The target is an HSF-type DNA-binding domain-containing protein from Brassicaceae.

Target sequence: MDIKSYIKRRYDRFTRTLFEMVDDHSTDAIVSWSESGKSFIVWNESEFCRNFLPSFLLFDEMSPFIRLLRQWGFKKIQSEPWEFSSEYFVRGHPELEPPPEAFEFERPSKEVSARNVERLKEMSAAIRKRQAKKAKKQAKKEAGLHKGERDKSYCMNK

Starting minibinder sequence: MSEFRKKLYIIQVYLLAFILGLDPEEELKKLGEEEYEDYIAEKIEEVFKMEMTDEVLLVLDIVQELAEMVEKNIEDNAIYDTILVKIYEVISK

The predicted pose of the binder on its target:
Amino acid sequence: MDIKSYIKRRYDRFTRTLFEMVDDHSTDAIVSWSESGKSFIVWNESEFCRNFLPSFLLFDEMSPFIRLLRQWGFKKIQSEPWEFSSEYFVRGHPELEPPPEAFEFERPSKEVSARNVERLKEMSAAIRKRQAKKAKKQAKKEAGLHKGERDKSYCMNK
Amino acid sequence: MSEFRKKLYIIQVYLLAFILGLDPEEELKKLGEEEYEDYIAEKIEEVFKMEMTDEVLLVLDIVQELAEMVEKNIEDNAIYDTILVKIYEVISK
């Protein structure tokens, strides 16, 4: 599995779907380009959440959508109405593709990262202990087989 | 195990191999489903020997998020998508 290609395909599907929705004049009362075409506007949040968000998310809530937009490099311009922009999401230019540097995400706090490291140490130790127990069991089984053969061989030397 | 859980393991293998300077695709080819947990544990220990740069810590944070999803049997696509965004930034740099 090529994870990089997989993630790129999900980004491409997300932006293509969004572009088609924003660019569709039949839905301008719900979502449309701004006048400049350099941002898009969600005019009717409840209709957008109900009818459009299932194309992106399992949830019909605006908050997770805004988080995903931010991570894919969109900036929030305003919230009443919701307006978002990206240098790589412009009317008439569906071919634009952001460089990796355009993506943003919130890093965990120092306290969360320290907790994560401790949890990983605990998990790793538990798995390694189980692994060692399995190896010891297998070694005992094989030693038992060789011991039986050796004992037989010893008896024949006399 | 479900295909979703299998993907969570595969991504952990990929990220750990990546940050250790190994070829993730070649590492994945060597492993059956039953070997993922043991491999992940071994590679986590190897990563702990590295200098804890911001990039290494980010990979460990992501791996912990994925491990928690496996432990709690979480198959939430919204949580998964936010993790994928973080992964994309890591491997695209």
């Amino acid at each position: 599995m090529d994870i990089k290609s997989y993630i790129k395909r999900r980004y491409d599907r997300f932006t293509r779907t969004l572009f088609e929705m924003v660019d569709d004049h039949s839905t301008d009362a719900i979502v449309s380009w701004s006048e400049s075409g350099k941002s898009f506007i969600v005019w009717n949040e409840s209709e957008f959440c109900r009818n459009f968000l299932p194309s992106f998310l399992l949830f019909d809530e605006m908050s997770p959508f805004i988080r995903l937009l931010r991570q894919w490099g969109f900036k929030k311009i305003q919230s009443e109405p919701w307006e978002f922009s990206s240098e790589y999401f412009v009317r008439g230019h569906p071919e634009l593709e952001p460089p990796p540097e355009a993506f943003e995400f919130e890093r965990p706090s120092k306290e969360v990262s320290a907790r994560n490291v401790e949890r990983l140490k605990e998990m790793s130790a538990a798995i390694r202990k189980r692994q060692a127990k399995k190896a010891k069991k297998q070694a005992k089984k094989e030693a038992g087989l060789h011991k039986g053969e050796r004992d037989k061989s010893y008896c024949m030397n006399k | 195990m479900s295909e979703f859980r299998k993907k969570l393991y595969i991504i952990q293998v990929y990220l750990l191999a990546f940050i250790l300077g190994l070829d993730p695709e070649e590492e994945l080819k060597k492993l059956g489903e039953e070997e993922y947990e043991d491999y992940i544990a071994e590679k986590i220990e190897e990563v702990f020997k590295m200098e804890m740069t911001d990039e290494v810590l980010l990979v460990l944070d992501i791996v912990q998020e994925l491990a928690e999803m496996v432990e709690k049997n979480i198959e939430d696509n919204a949580i998964y998508d936010t993790i994928l965004v973080k992964i994309y930034e890591v491997i695209s740099k």

All structures and binding outcomes here are computed predictions, and none has been checked by experiment.

## L28R

What happens when L28R puts an arginine in the binder's second helix?

Predicted binding is far weaker than for the starting design, and the swap is dropped. L28 has no steady contact with the target, and the R28 candidate cannot be placed on it reliably, so contacts do not explain the loss. Replacing a hydrophobic side chain with a charged one may disturb the binder's own packing.

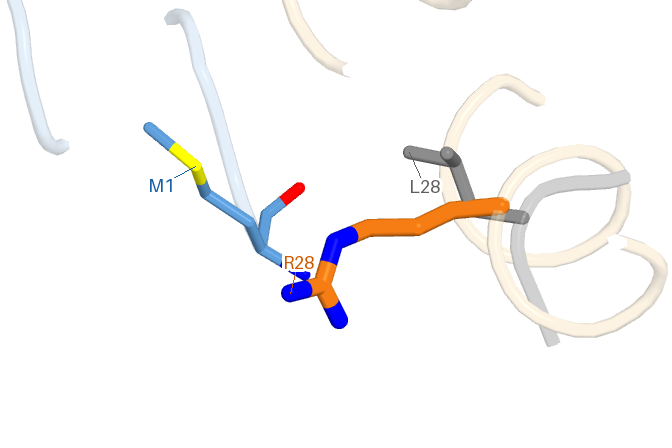
L28R overlaid on the earlier pose near target M1, with the old side chain in gray, the new one in orange and the target in blue. Throughout, dashed lines are the polar contacts of just the one model drawn; a bond that most other predictions lack is treated as absent in the text.

## E25D and E45D

How does the binder fare when E25D and E45D shorten glutamates in helices 2 and 3?

Predicted affinity stays about the same, and neither swap is kept. Binder E25 hydrogen-bonds to the backbone of target M1 and D2, which D25 only grazes. Binder D45 retains the hydrogen bond to target S124 and the salt bridge with R128, though it loses the packing against that arginine. The extra reach of the glutamates appears to add little.

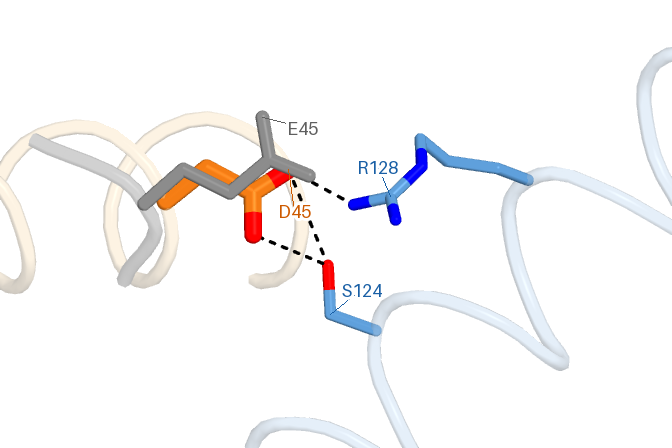
E45D beside target S124 and R128.

## A41K

What does A41K, a lysine for an alanine in helix 3, do to the interface?

The modelled interface deteriorates sharply, so the alanine stays. Binder A41 nestles against target S124, I127 and R128, and its backbone hydrogen-bonds to S124. With lysine there is no dependable bound arrangement to inspect. Crowding or repulsion near target R128 is conceivable in this candidate, but the contacts establish neither as the cause or as a rule for the position.

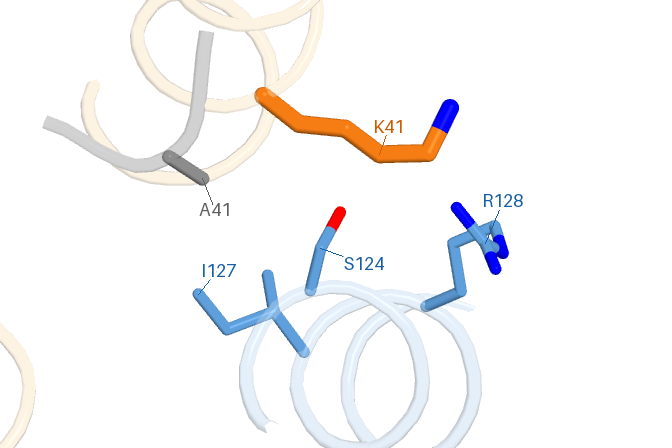
A41K with target S124, I127 and R128.

## F48A

Does removing an aromatic ring from helix 3 with F48A change predicted binding?

It hardly does, and the starting design remains the best design so far. Binder F48 lies against target V117, L120 and K121, whereas A48 reaches only K121. Meanwhile binder I44 gains contact with target S124, and binder V63 with target L120. These neighbours may make up for the missing ring.

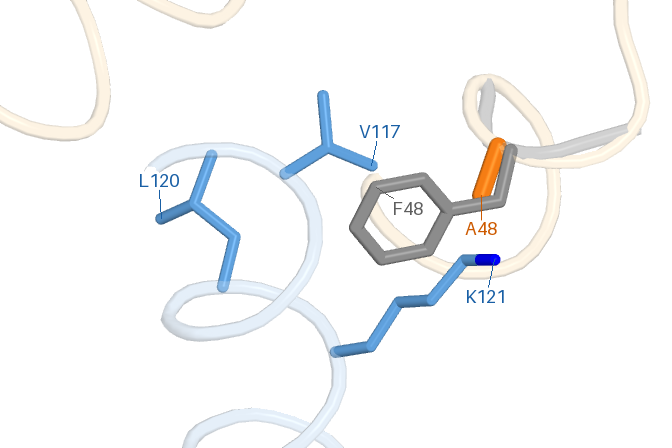
F48A next to target V117, L120 and K121.

## Y14L and I87F

What comes of pairing Y14L in helix 1 with I87F in helix 5?

This candidate is predicted to bind much more weakly and is set aside. Beforehand, binder Y14 rests on target I3 and binder I87 on target I7; afterwards, no trustworthy pose emerges. Losing the tyrosine ring could uncover part of this hydrophobic patch, or the phenylalanine could crowd it, but the effects of the two swaps cannot be separated.

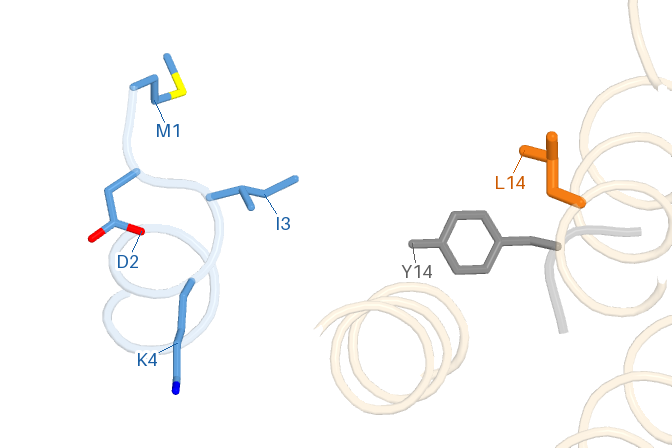
Y14L near target M1, D2, I3 and K4.

## E25D

What does E25D do on its own?

The modelled interaction is about as strong as before, and E25 is retained. The shorter side chain in helix 2 again gives up hydrogen bonding to the backbone of target M1 and D2, leaving only a faint touch on M1. This suggests that holding the very start of the target chain contributes little.

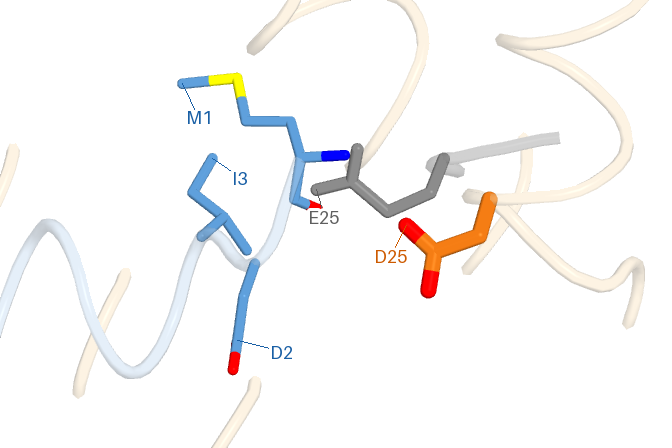
E25D alongside target M1, D2 and I3.

## V63I

How does the slightly larger side chain of V63I suit helix 4?

Predicted affinity is essentially unchanged, so the swap is not carried forward. Binder V63 only brushes target L120, while I63 settles against it. Elsewhere, the backbone of binder A41 loses its hydrogen bond to target S124. The added hydrophobic contact may be offset by that loss, or may simply be too small to matter.

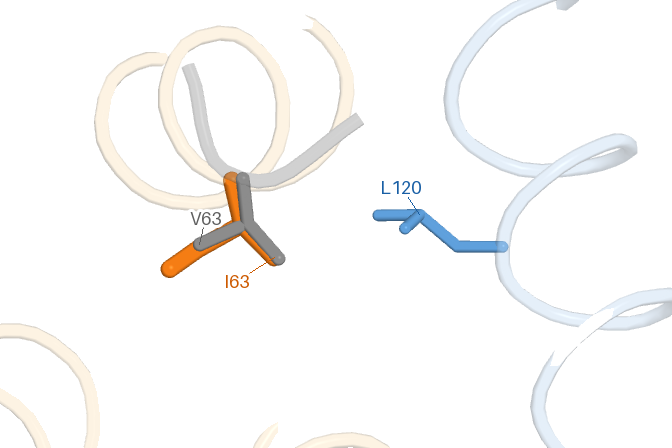
V63I and target L120.

## T82S

What follows when T82S removes a methyl group in helix 5?

Predicted binding is stronger, and this candidate becomes the best design so far. Binder T82 leans against target Q71, whereas S82 forms a hydrogen bond with it. Threonine and serine both carry a hydroxyl, so a plausible reading is that the unbranched serine has more freedom to point it at the glutamine's amide.

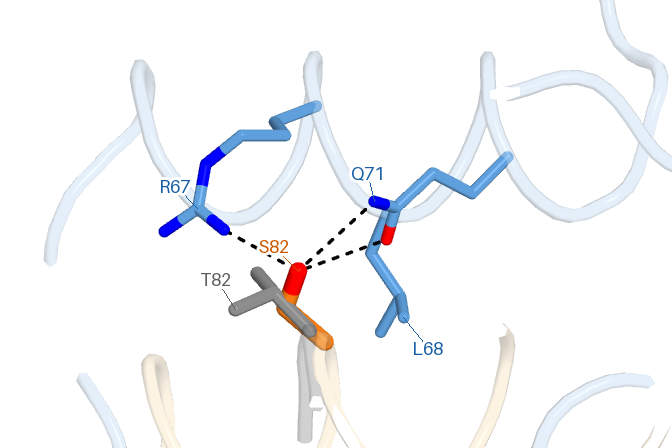
T82S among target R67, L68 and Q71.

## E45Q

With S82 in place, what is the effect of neutralizing a helix 3 charge through E45Q?

The modelled interface holds about level, and the glutamate stays. Binder E45 forms a salt bridge with target R128; Q45 replaces it with a hydrogen bond and still lies along the arginine. Binder I44 also picks up contact with target S124. A neutral polar partner seems to serve R128 about as well as a charged one.

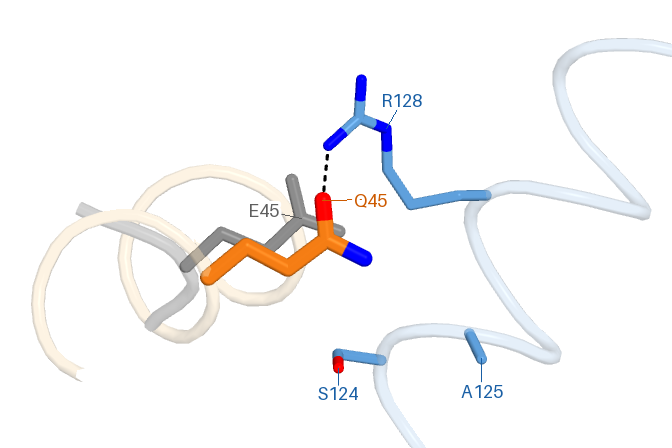
E45Q beside target S124, A125 and R128.

## Q64Y and I87V

How do Q64Y in helix 4 and I87V in helix 5 perform together?

Predicted affinity rises, and both swaps join S82 in the best design so far. Binder Y64 keeps the glutamine's contacts with target N116, R119 and L120 and extends to M123, while binder V87 still meets target I7. Nearby, binder I44, L60 and V63 gain contact with target S124, V117 and L120 respectively, though some contacts lapse, including that of binder F48 with L120.

The gain could come from this repacking along the target helix, from an easier fit of valine beside I7, or from both. This candidate alone cannot credit either swap.

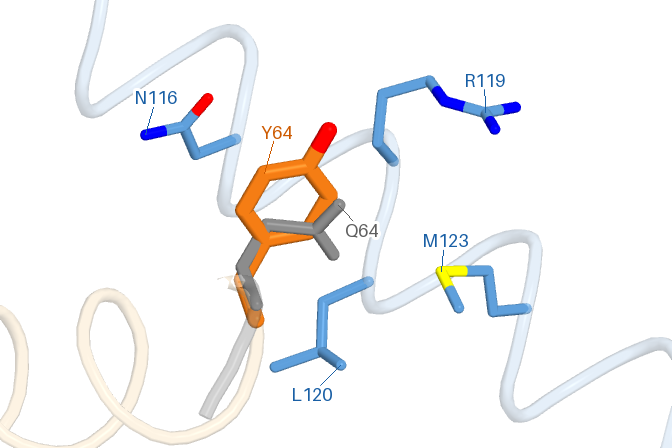
Q64Y with target N116, R119, L120 and M123.

## I44L

Does it matter if I44L moves the branch point of a helix 3 side chain?

Predicted binding is much the same, and the isoleucine is kept. Binder I44 touches target L120 and S124, while L44 touches only L120. Around it, binder F48 regains contact with target L120 as binder V63 loses it. The hydrophobic residues here appear able to share the job of covering that leucine in more than one way.

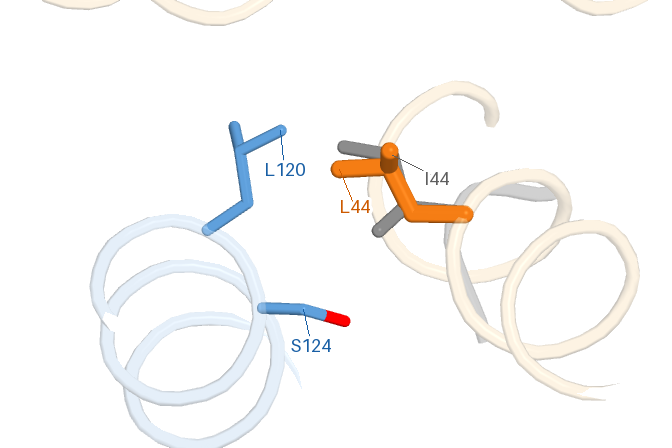
I44L next to target L120 and S124.

## E71D and L84A

What happens when E71D in helix 4 and L84A in helix 5 both shorten side chains?

The modelled interaction gets far weaker, and neither swap is adopted. Binder E71 rests against target M123, which D71 scarcely reaches. Binder L84 contacts target I7, but A84 sits against target P64 in a shifted pose. Also lost are the packing of binder L58 against target F105 and the hydrogen bonds from binder Y80 and E25 to target Y6 and M1, respectively.

The leucine may help hold helix 5 in register on the target, although L84A is not tested apart from E71D.

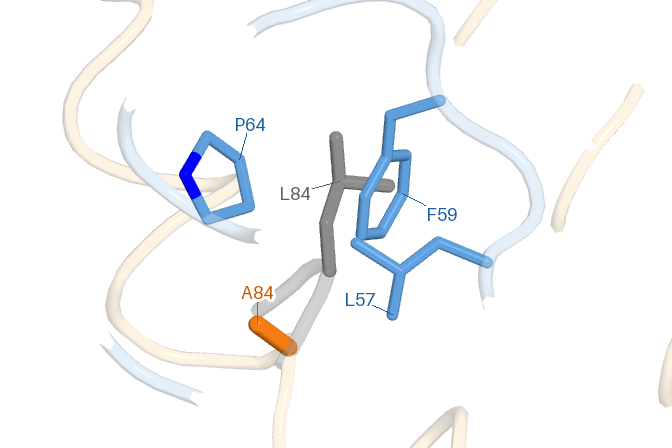
L84A with target L57, F59 and P64, the old binder overlaid on the new pose.

## K7T

How does helix 1 take to K7T, a small polar residue in place of a lysine?

There is no appreciable change in predicted affinity, so K7 remains. Binder K7 lies against target Y6, and T7 touches both Y6 and M1. Binder D61 gains contact with target P108, while binder E25 loses its hydrogen bond to the M1 backbone. Neither the length nor the charge of the lysine seems essential.

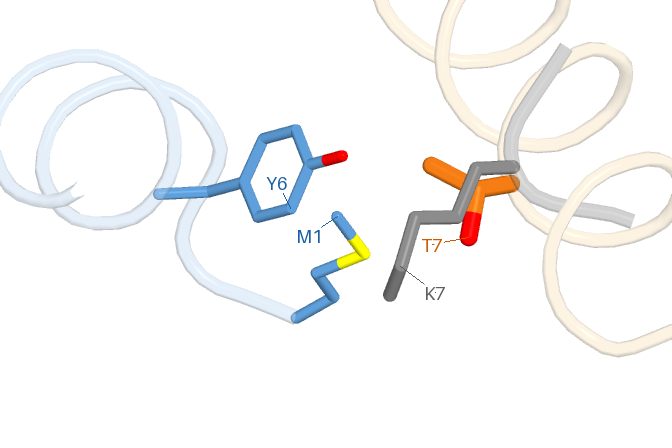
K7T near target M1 and Y6.

## E89K

What does reversing a charge in helix 5 with E89K bring?

The candidate is predicted to bind more tightly and takes over as the best design so far. Binder E89 contacts only target F105. K89 lies against both F103 and F105 and hydrogen-bonds to the backbone of F103. Lysine probably suits this loop because its hydrocarbon stem can rest on aromatic rings while its amine donates a hydrogen bond to a backbone carbonyl, which a carboxylate cannot do.

More distant changes may contribute too: binder D54 gains a salt bridge with target R107, binder Y64 a hydrogen bond to target R119, and binder A78 a contact with target P64.

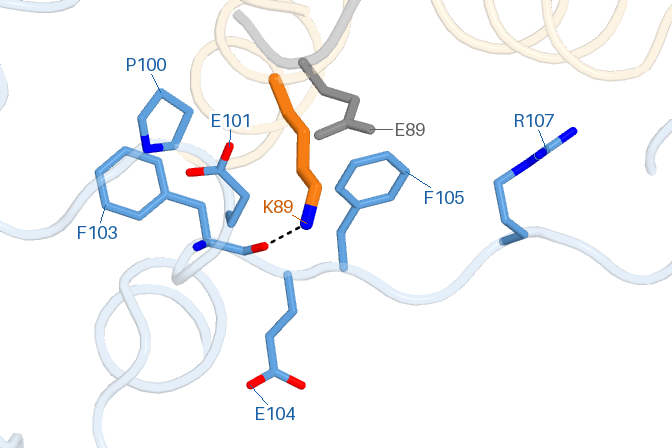
E89K alongside target P100, E101, F103, E104, F105 and R107.

## A41R

How does this design respond to A41R in helix 3?

Predicted binding is about equal, and the alanine is retained. Binder R41 meets target S124, I127 and R128 as A41 does, despite bringing a positive charge close to R128. Binder E45 gains a hydrogen bond to target S124, while binder I44 loses contact with target L120 and S124.

Since arginine is tolerated, size and positive charge alone cannot explain the large predicted loss with A41K. The two candidates are built on different designs, and the contacts leave their difference unresolved.

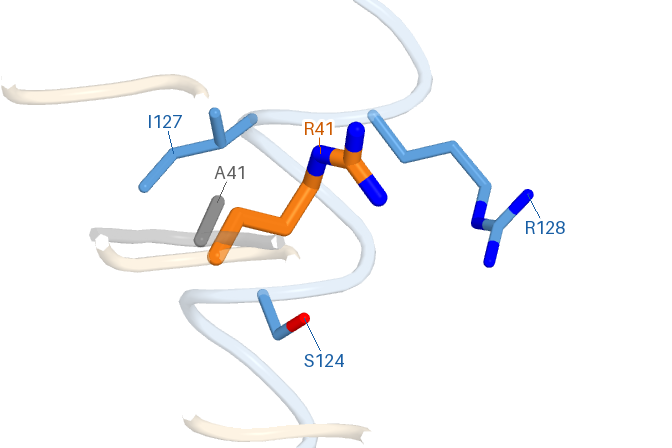
A41R with target S124, I127 and R128.

## Y64Q

What if Y64Q returns this helix 4 position to glutamine?

The modelled interaction is roughly unchanged, and Y64 stays. Binder Q64 still meets target N116, R119 and L120, but lacks the tyrosine's contact with M123 and hydrogen bond to R119. New hydrogen bonds from binder D61 to target N116 and from binder E45 to target S124 may compensate.

The tyrosine thus looks dispensable here. That hints at a role for I87V in the earlier paired gain, though the arrival of K89 makes the comparison indirect.

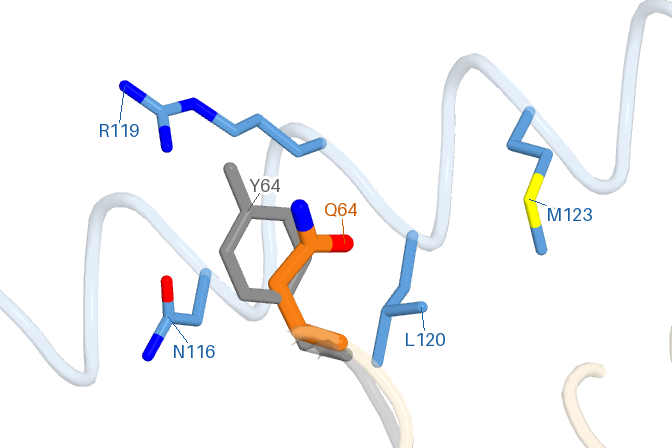
Y64Q beside target N116, R119, L120 and M123.

## D54E

Does lengthening an acidic side chain in helix 4 with D54E make a difference?

Predicted affinity holds steady, and the swap is not kept. Binder D54 and E54 each form a salt bridge with target R107, while binder Y64 loses its hydrogen bond to target R119. R107 is a flexible side chain on a loop, so it can probably accommodate either length.

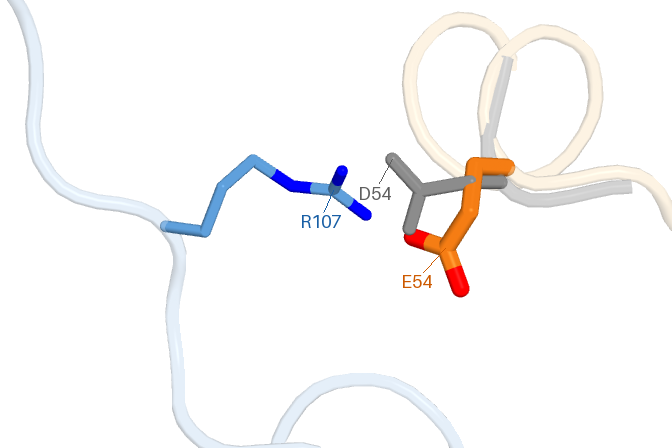
D54E and target R107.

## The overall best design

The best design carries T82S, Q64Y, I87V and E89K. It is predicted to bind far more tightly than the starting design, and its interface is modelled with confidence.

Final sequence: MSEFRKKLYIIQVYLLAFILGLDPEEELKKLGEEEYEDYIAEKIEEVFKMEMTDEVLLVLDIVYELAEMVEKNIEDNAIYDSILVKVYKVISK

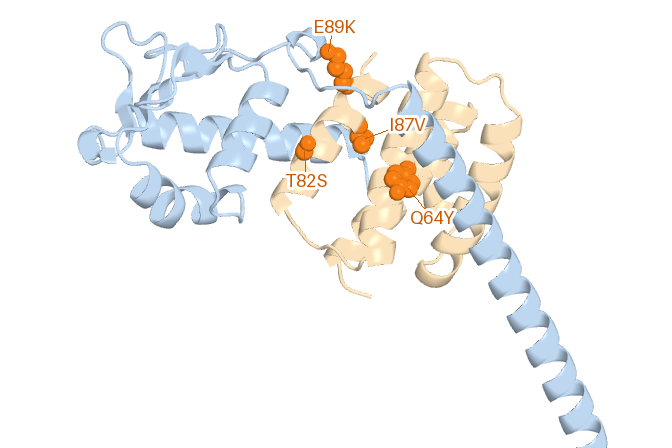
The whole final complex, with the target in pale blue, the binder in pale orange and the side chains that differ from the start as orange spheres.

## What does this target want from a binder?

Along binder helix 5, the predictions favor a small hydrogen-bonding serine at 82 for target Q71 and a lysine at 89 for target F103 and F105. These are the clearest single-swap gains. Around them, binder L84, V87 and Y88 cover target I7, binder V85 meets target W72, and binder D81 pairs with target R10.

Along helices 3 and 4, the favored design surrounds target V117 and L120 with hydrophobic side chains at binder 44, 48, 60 and 63, and offers acids at 37 and 54 to target R130 and R107. This region is fairly forgiving: binder 45 accepts glutamate, aspartate or glutamine, 54 either acid, and 64 tyrosine or glutamine. An added contact here does not necessarily raise predicted affinity.

The predictions argue against L28R, even though that position has no steady target contact, and against A41K in the starting design, although arginine is tolerated there in a later one. They also disfavor Y14L with I87F and E71D with L84A. Both pairs markedly change the size of a side chain facing target I7, which suggests, without isolating the cause, keeping medium-sized aliphatic residues at binder 84 and 87.